A surface that mixes exposed aromatic rings with clustered charges poses a double problem: a binder must cover the rings while leaving each charge access to water or a partner. The human serine/threonine-protein phosphatase CPPED1 presented such a site to an 80-residue minibinder. All structures and binding outcomes described here were computed, and none came from an assay.

Target sequence: MSAAEAGGVFHRARGRTLAAFPAEKESEWKGPFYFILGADPQFGLIKAWSTGDCDNGGDEWEQEIRLTEQAVQAINKLNPKPKFFVLCGDLIHAMPGKPWRTEQTEDLKRVLRAVDRAIPLVLVSGNHDIGNTPTAETVEEFCRTWGDDYFSFWVGGVLFLVLNSQFYENPSKCPSLKQAQDQWLDEQLSIARQRHCQHAIVFQHIPLFLESIDEDDDYYFNLSKSTRKKLADKFIHAGVKVVFSGHYHRNAGGTYQNLDMVVSSAIGCQLGRDPHGLRVVVVTAEKIVHRYYSLDELSEKGIEDDLMDLIKKK

Starting binder: SMKVKIEIRADSPETLEKVIEIVKYIAEILGLKVEITREGDTVRVEIEGVDPYLLRMALSIIVREARELGAKVEFRIEKE

Predicted starting complex, target first:
Amino acid sequence: MSAAEAGGVFHRARGRTLAAFPAEKESEWKGPFYFILGADPQFGLIKAWSTGDCDNGGDEWEQEIRLTEQAVQAINKLNPKPKFFVLCGDLIHAMPGKPWRTEQTEDLKRVLRAVDRAIPLVLVSGNHDIGNTPTAETVEEFCRTWGDDYFSFWVGGVLFLVLNSQFYENPSKCPSLKQAQDQWLDEQLSIARQRHCQHAIVFQHIPLFLESIDEDDDYYFNLSKSTRKKLADKFIHAGVKVVFSGHYHRNAGGTYQNLDMVVSSAIGCQLGRDPHGLRVVVVTAEKIVHRYYSLDELSEKGIEDDLMDLIKKK
Amino acid sequence: SMKVKIEIRADSPETLEKVIEIVKYIAEILGLKVEITREGDTVRVEIEGVDPYLLRMALSIIVREARELGAKVEFRIEKE
Repeated sequence: MSAAEAGGVFHRARGRTLAAFPAEKESEWKGPFYFILGADPQFGLIKAWSTGDCDNGGDEWEQEIRLTEQAVQAINKLNPKPKFFVLCGDLIHAMPGKPWRTEQTEDLKRVLRAVDRAIPLVLVSGNHDIGNTPTAETVEEFCRTWGDDYFSFWVGGVLFLVLNSQFYENPSKCPSLKQAQDQWLDEQLSIARQRHCQHAIVFQHIPLFLESIDEDDDYYFNLSKSTRKKLADKFIHAGVKVVFSGHYHRNAGGTYQNLDMVVSSAIGCQLGRDPHGLRVVVVTAEKIVHRYYSLDELSEKGIEDDLMDLIKKK
Repeated sequence: SMKVKIEIRADSPETLEKVIEIVKYIAEILGLKVEITREGDTVRVEIEGVDPYLLRMALSIIVREARELGAKVEFRIEKE
């Protein structure tokens, strides 16, 4: 992607890869390193939630702007710098075809331009970004706006996979697109097995599960039992260690065999009692350690000493 | 349209009253039609709307909140 197309801070995923991390330079272990995960800035939801008009998007998102600006400022102060900042879906609230979608999009782009140019963005699609029932048209719109909906990249010998999890929720109007992702995913998981990467990590908006692989279907915040089991078994077979998700607007998660499901709470509107926040994820040769911080904690105190020791350890 | 029927049981009248408040609140902020009946230790909720994902979201929130309060919850989704 050319610098003109990137618009400065954005390195849009294209060709199922991310140019910010050329594979030939990232295939060998170069950790420890860390990255920042946020989820659900969802410009518009706070107003829509408070006024009972969740279907049409909110006509105001000033609070989400301030919260996301706080998040960006906190990230920019971090030293050493994180390897990247991932937003784990629901970038804006207004779904395709709904009012205020363009304005929410442009405001989020403006806020994200303030991210330190040395910190690449990784953007994950959520159900509000591509619709609950995606079509070829809604997926194409997302890709024009933010970059590919699914792709992979390497950082320091670690394979990262970004998935469009809405294809696992409702592929009914785009079955060929789901099939293309399934085939691509099988290829990527085969690469993970063959190369014996240091770790493999998945980002997707919809969690596999919230507490346990065996929990009841939730019909909104998790994937169906048959779907999540199939995906989890594929991930485990390939050596994927953790899946990071948003969508729930609450911290949650659990472990199935040696796969962790980590659900991170929101930058924007909360549906539980967690503070607005970000997740710090530290990758060492042996393990992946993560912790959720409120925006206030991260801004005022930075990363706690035990995590910082892991980041700086040689 | 779709209809969701939820049956909530709890030992405590206080828990059932909190569940009723949650159901009313969620239905109101999501703009959904709701009917609530109570018989002894059981609250039955019927929620109806045309947007299946808005109904699914309401279902998920109500079930989670009721269970966090200690209630036993069963539900079914009906299509028309």

At the outset, the binder's second helix laid M57 against target W49 and Y220, and I61 against target W49 and F221. Further along, binder R64 and R67 paired with target D218 and D216, and binder E65 and E68 with target R250. Each change was made to the working design, the best binder up to that point.

## Design 1: Both helices

With I22->Y + I61->L, the predicted interaction was reinforced. On the first helix, I22 had lacked a stable partner, whereas tyrosine hydrogen-bonded to target R250 and the L271 backbone. On the second, leucine at 61 kept target F221 but exchanged W49 for Y248 and L271 as the binder shifted. Either the added hydrogen bonding or the reshaped packing could have helped, and both changes were carried forward.

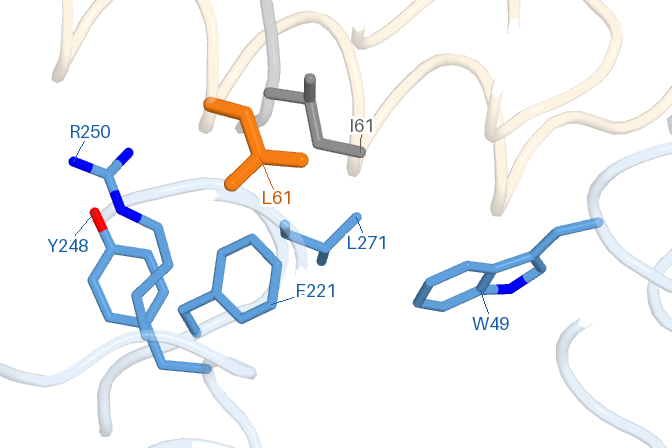
I61->L, with the old side chain gray, the new one orange, and target W49, F221, Y248, R250 and L271 blue. Here and below, any dashes link polar atoms that lie close in one sampled model; the text follows the consensus of the predictions, so the two can differ.

## Design 2: Glutamates

When K18->E + Y25->E + Y53->E entered the working design, modelled binding improved. Position 18 stayed out of contact, and 25 gave up hydrogen bonds to the target backbone at Q270 and G272. Early in the second helix, Y53 had rested against target N132 and Y220; glutamate hydrogen-bonded to both, a plausible but unisolated source of the gain. All three changes were kept.

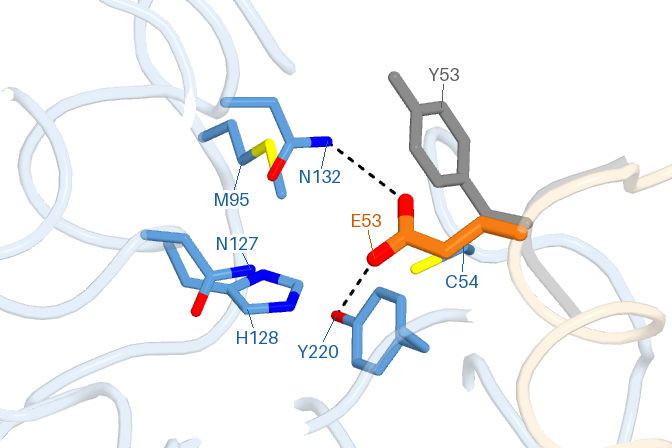
Y53->E near target N132 and Y220.

## Design 3: Charge reversal at 53

For Y22->W + I29->L + E53->R, the prediction was essentially unchanged affinity. Tryptophan replaced the tyrosine's hydrogen bonds with packing against target R250, G272 and R273, while first-helix position 29 moved from target W49 to L271. Arginine at 53 lost the glutamate's hydrogen bonds but stayed against target Y220 and paired with D55. These exchanges may have balanced, and none was adopted.

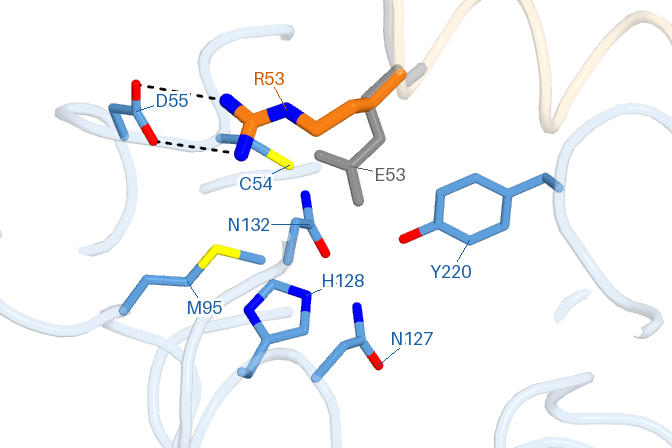
E53->R near target D55, N132 and Y220.

## Design 4: Redistributed polarity

Owing to Y22->N + L30->E + R64->W, the computed interaction was undermined. Asparagine at 22 found no lasting partner, and first-helix position 30 left target W49 to graze T51 and G52. Binder R64 had lain against target L210 and paired with E215 and D218; in a shifted pose, tryptophan met R250, G272 and R273 instead. Lost salt bridges and lost nonpolar cover were both plausible costs. The set was dropped.

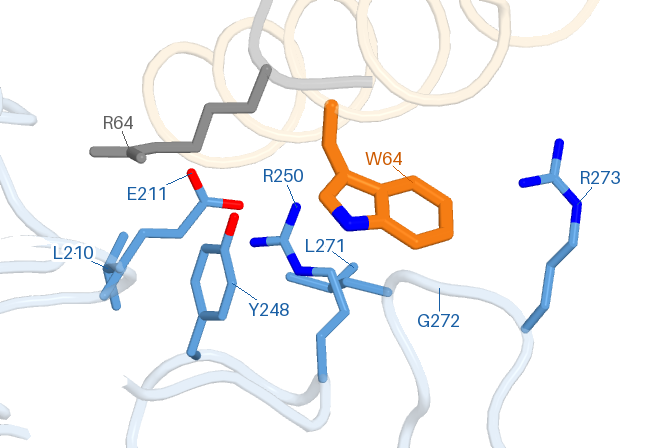
R64->W with target L210, R250, G272 and R273.

## Design 5: Two reversions and a loop

Once E18->K + Y22->I + V50->R was introduced, predicted binding improved slightly. Binder position 18 and loop position 50 had no stable contacts before or after, and isoleucine surrendered the hydrogen bonds of Y22. Elsewhere, binder L30 gained target L271 and binder L61 gained target Y248, though the changed residues' own contacts did not explain the result. This became the working design.

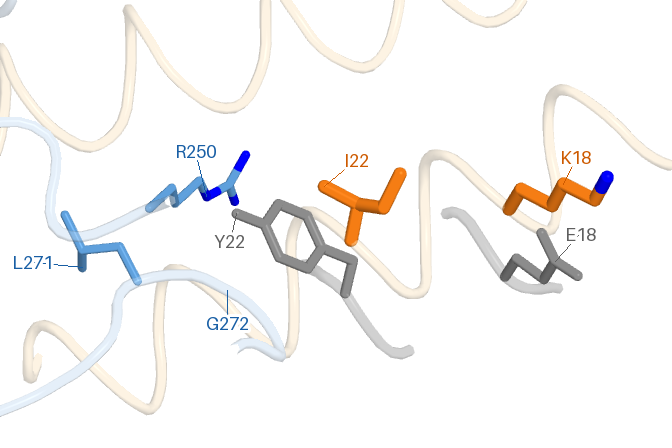
Y22->I and E18->K, with target R250, L271 and G272.

## Design 6: Tyrosine at 65

For E65->Y, the predicted outcome was a large loss of affinity. The glutamate had formed a salt bridge with target R250, and with tyrosine the binder could no longer be placed reliably. This lone change suggested that the position needed its negative charge, could not house a ring, or both. E65 was retained.

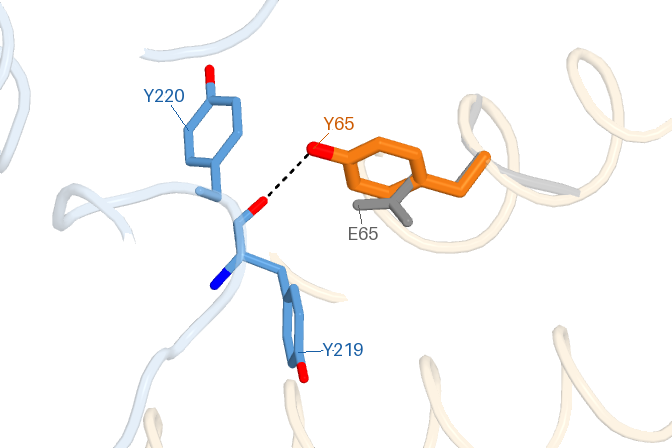
E65->Y, with the old binder laid onto the new pose and target Y219 and Y220 drawn.

## Design 7: Loop and second helix

With R50->V + V63->I + E68->R, the modelled interaction was largely undisturbed. Valine at 50 brushed target G52, and isoleucine brought the previously unengaged position 63 against target Y219. Arginine at 68 turned a like-charge approach to target E211 into a salt bridge, but itself lay near the positive R250. The working design stood.

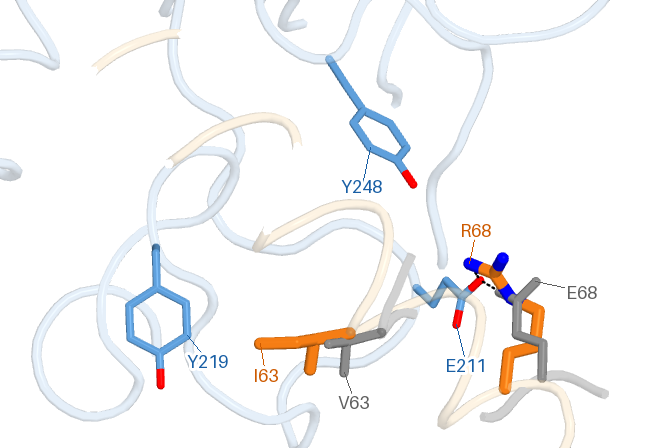
E68->R and V63->I, with target E211, Y219 and Y248.

## Design 8: Arginine at 68

When E68->R was introduced alone, computed binding held steady. Arginine again paired with target E211 while approaching R250. Between these opposite charges, either sign probably bought an attraction at the price of a repulsion. The change was set aside.

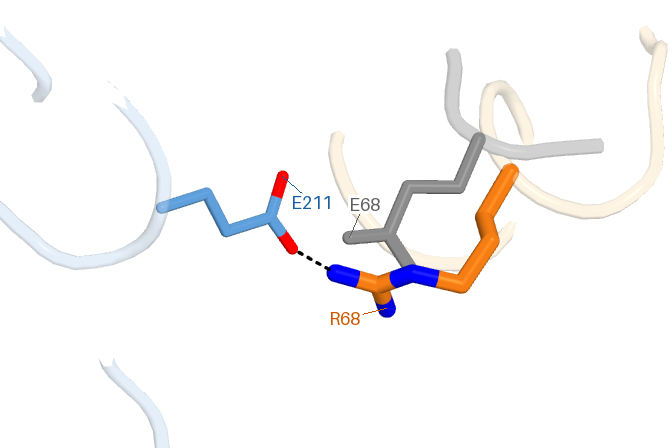
E68->R beside target E211.

## Design 9: Positions 50 and 68

The pair R50->V + E68->R brought no appreciable change in predicted affinity. Valine skimmed target G52, arginine repeated its electrostatic trade, and binder E53 recovered a hydrogen bond to target N132 without evident benefit. Neither change was kept.

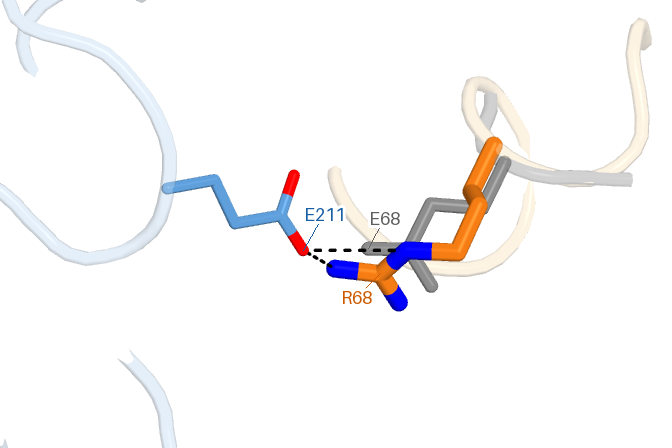
E68->R, shown with target E211.

## Design 10: Loop and fourth strand

Following R50->V + I77->Y + K79->E, the predicted interaction remained much as before. Strand positions 77 and 79 made no persistent contact in either form, and valine at 50 only grazed target G52. These side chains probably lay too far toward the periphery to matter, and the working design was left alone.

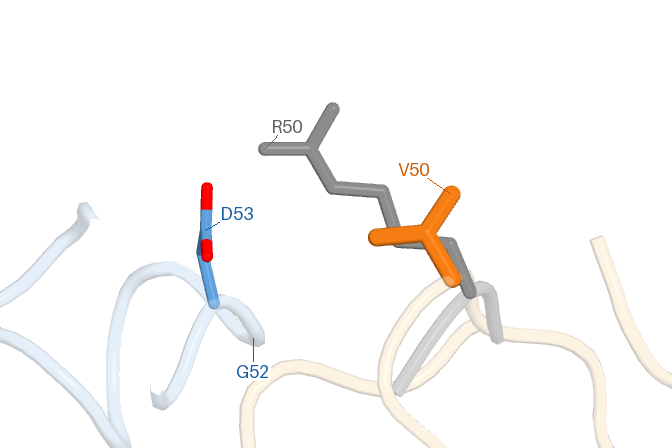
R50->V near target G52 and D53.

## Design 11: Smaller side chains

When R50->V + S60->A was introduced, modelled binding improved slightly. Position 50 remained unengaged. On the second helix, alanine lost the serine's hydrogen bond to target D218 but still fitted against D218 and F221. Since R50->V had appeared in several neutral designs, alanine was the likelier contributor, perhaps because it favors helices and has no hydroxyl to desolvate. Both changes were carried forward.

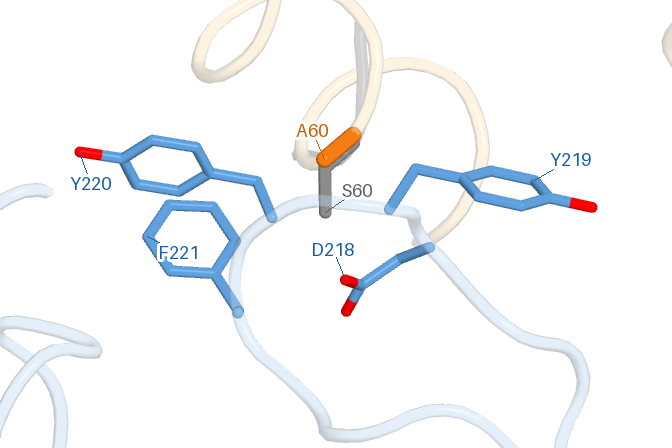
S60->A with target D218, Y219, Y220 and F221.

## Design 12: Leucines and a serine

For I26->L + M57->L + A60->S, the prediction was a steep loss of affinity, and no dependable pose emerged. First-helix I26 had made no regular target contact, whereas M57 had spanned target W49, Y220, F221 and L271. Serine at 60 had been tolerated earlier, so suspicion fell on the leucines, which might have spoiled the fit at 57 or the binder's own packing at 26. All were discarded.

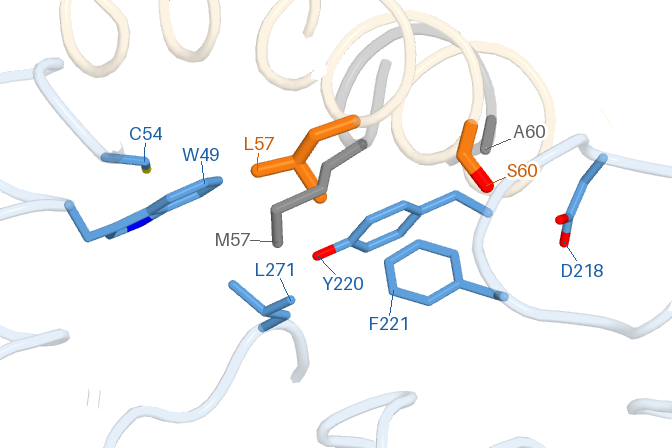
M57->L and A60->S, with target W49, D218, Y220, F221 and L271.

## Design 13: Positions 31 and 53

Due to G31->N + E53->M, the computed interaction was severely undermined. Binder loop residue G31 had bonded backbone to backbone with target W49; asparagine engaged S50 and T51 instead. Methionine at 53 still touched target C54 and Y220 but lost the hydrogen bonds to N132 and Y220. Binder I29, L30 and M57 also lost nonpolar contacts. Because position 53 had accepted arginine, a distorted loop seemed a reasonable, though unproven, explanation. Neither change was adopted.

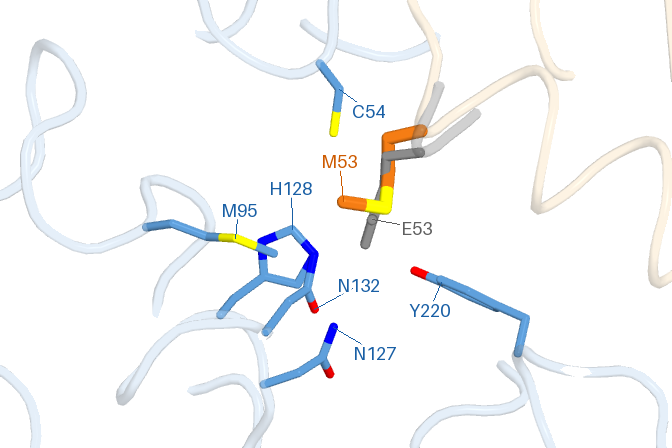
E53->M near target C54, N132 and Y220.

## Design 14: Positions 57 and 64

When M57->L + R64->M entered the working design, predicted binding declined sharply, leaving the binder's placement uncertain. Methionine at 64 could not reproduce arginine's salt bridges to target E215 and D218, and branched leucine may have fitted the aromatic patch less well than flexible M57. Their effects could not be separated, and both were rejected.

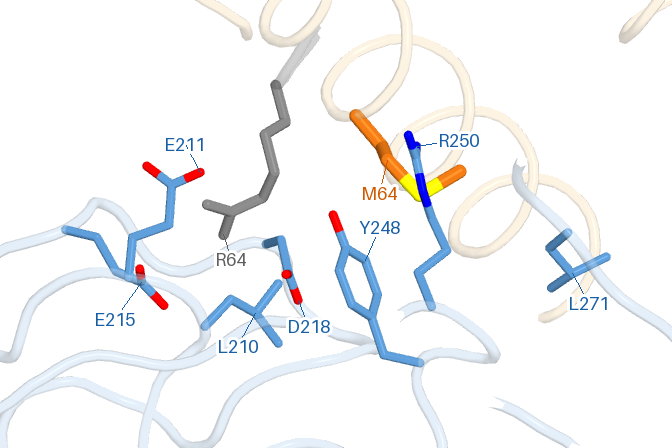
R64->M with target L210, E215 and D218.

## The resulting binder

The best overall was design 11, predicted to bind far better than the start and differing from it by Y25->E + Y53->E + S60->A + I61->L.

Final binder: SMKVKIEIRADSPETLEKVIEIVKEIAEILGLKVEITREGDTVRVEIEGVDPELLRMALALIVREARELGAKVEFRIEKE

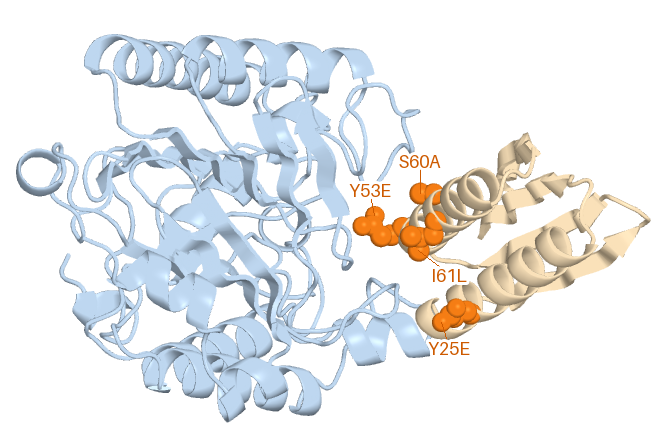
The whole final complex, with the target pale blue, the binder pale orange and side chains differing from the start as orange spheres.

The predictions favored a nonpolar center: binder I29 and L30 over target W49 and L271, a flexible methionine at 57 among the aromatic rings, and a small alanine at 60 and a leucine at 61 against target F221. Around it they favored complementary polar groups, with binder R64 and R67 facing the target's acidic E215, D216 and D218, binder E65 and E25 facing target R250 and R273, and binder E53 hydrogen-bonding to target N132 and Y220. Binder positions 50, 68, 77 and 79 appeared permissive.

The clearest change to avoid was replacing the binder's carboxylate at 65 with tyrosine. Combined changes also argued against leucine at 57, an uncharged residue at 64, an acid at 30 and the loss of glycine at 31.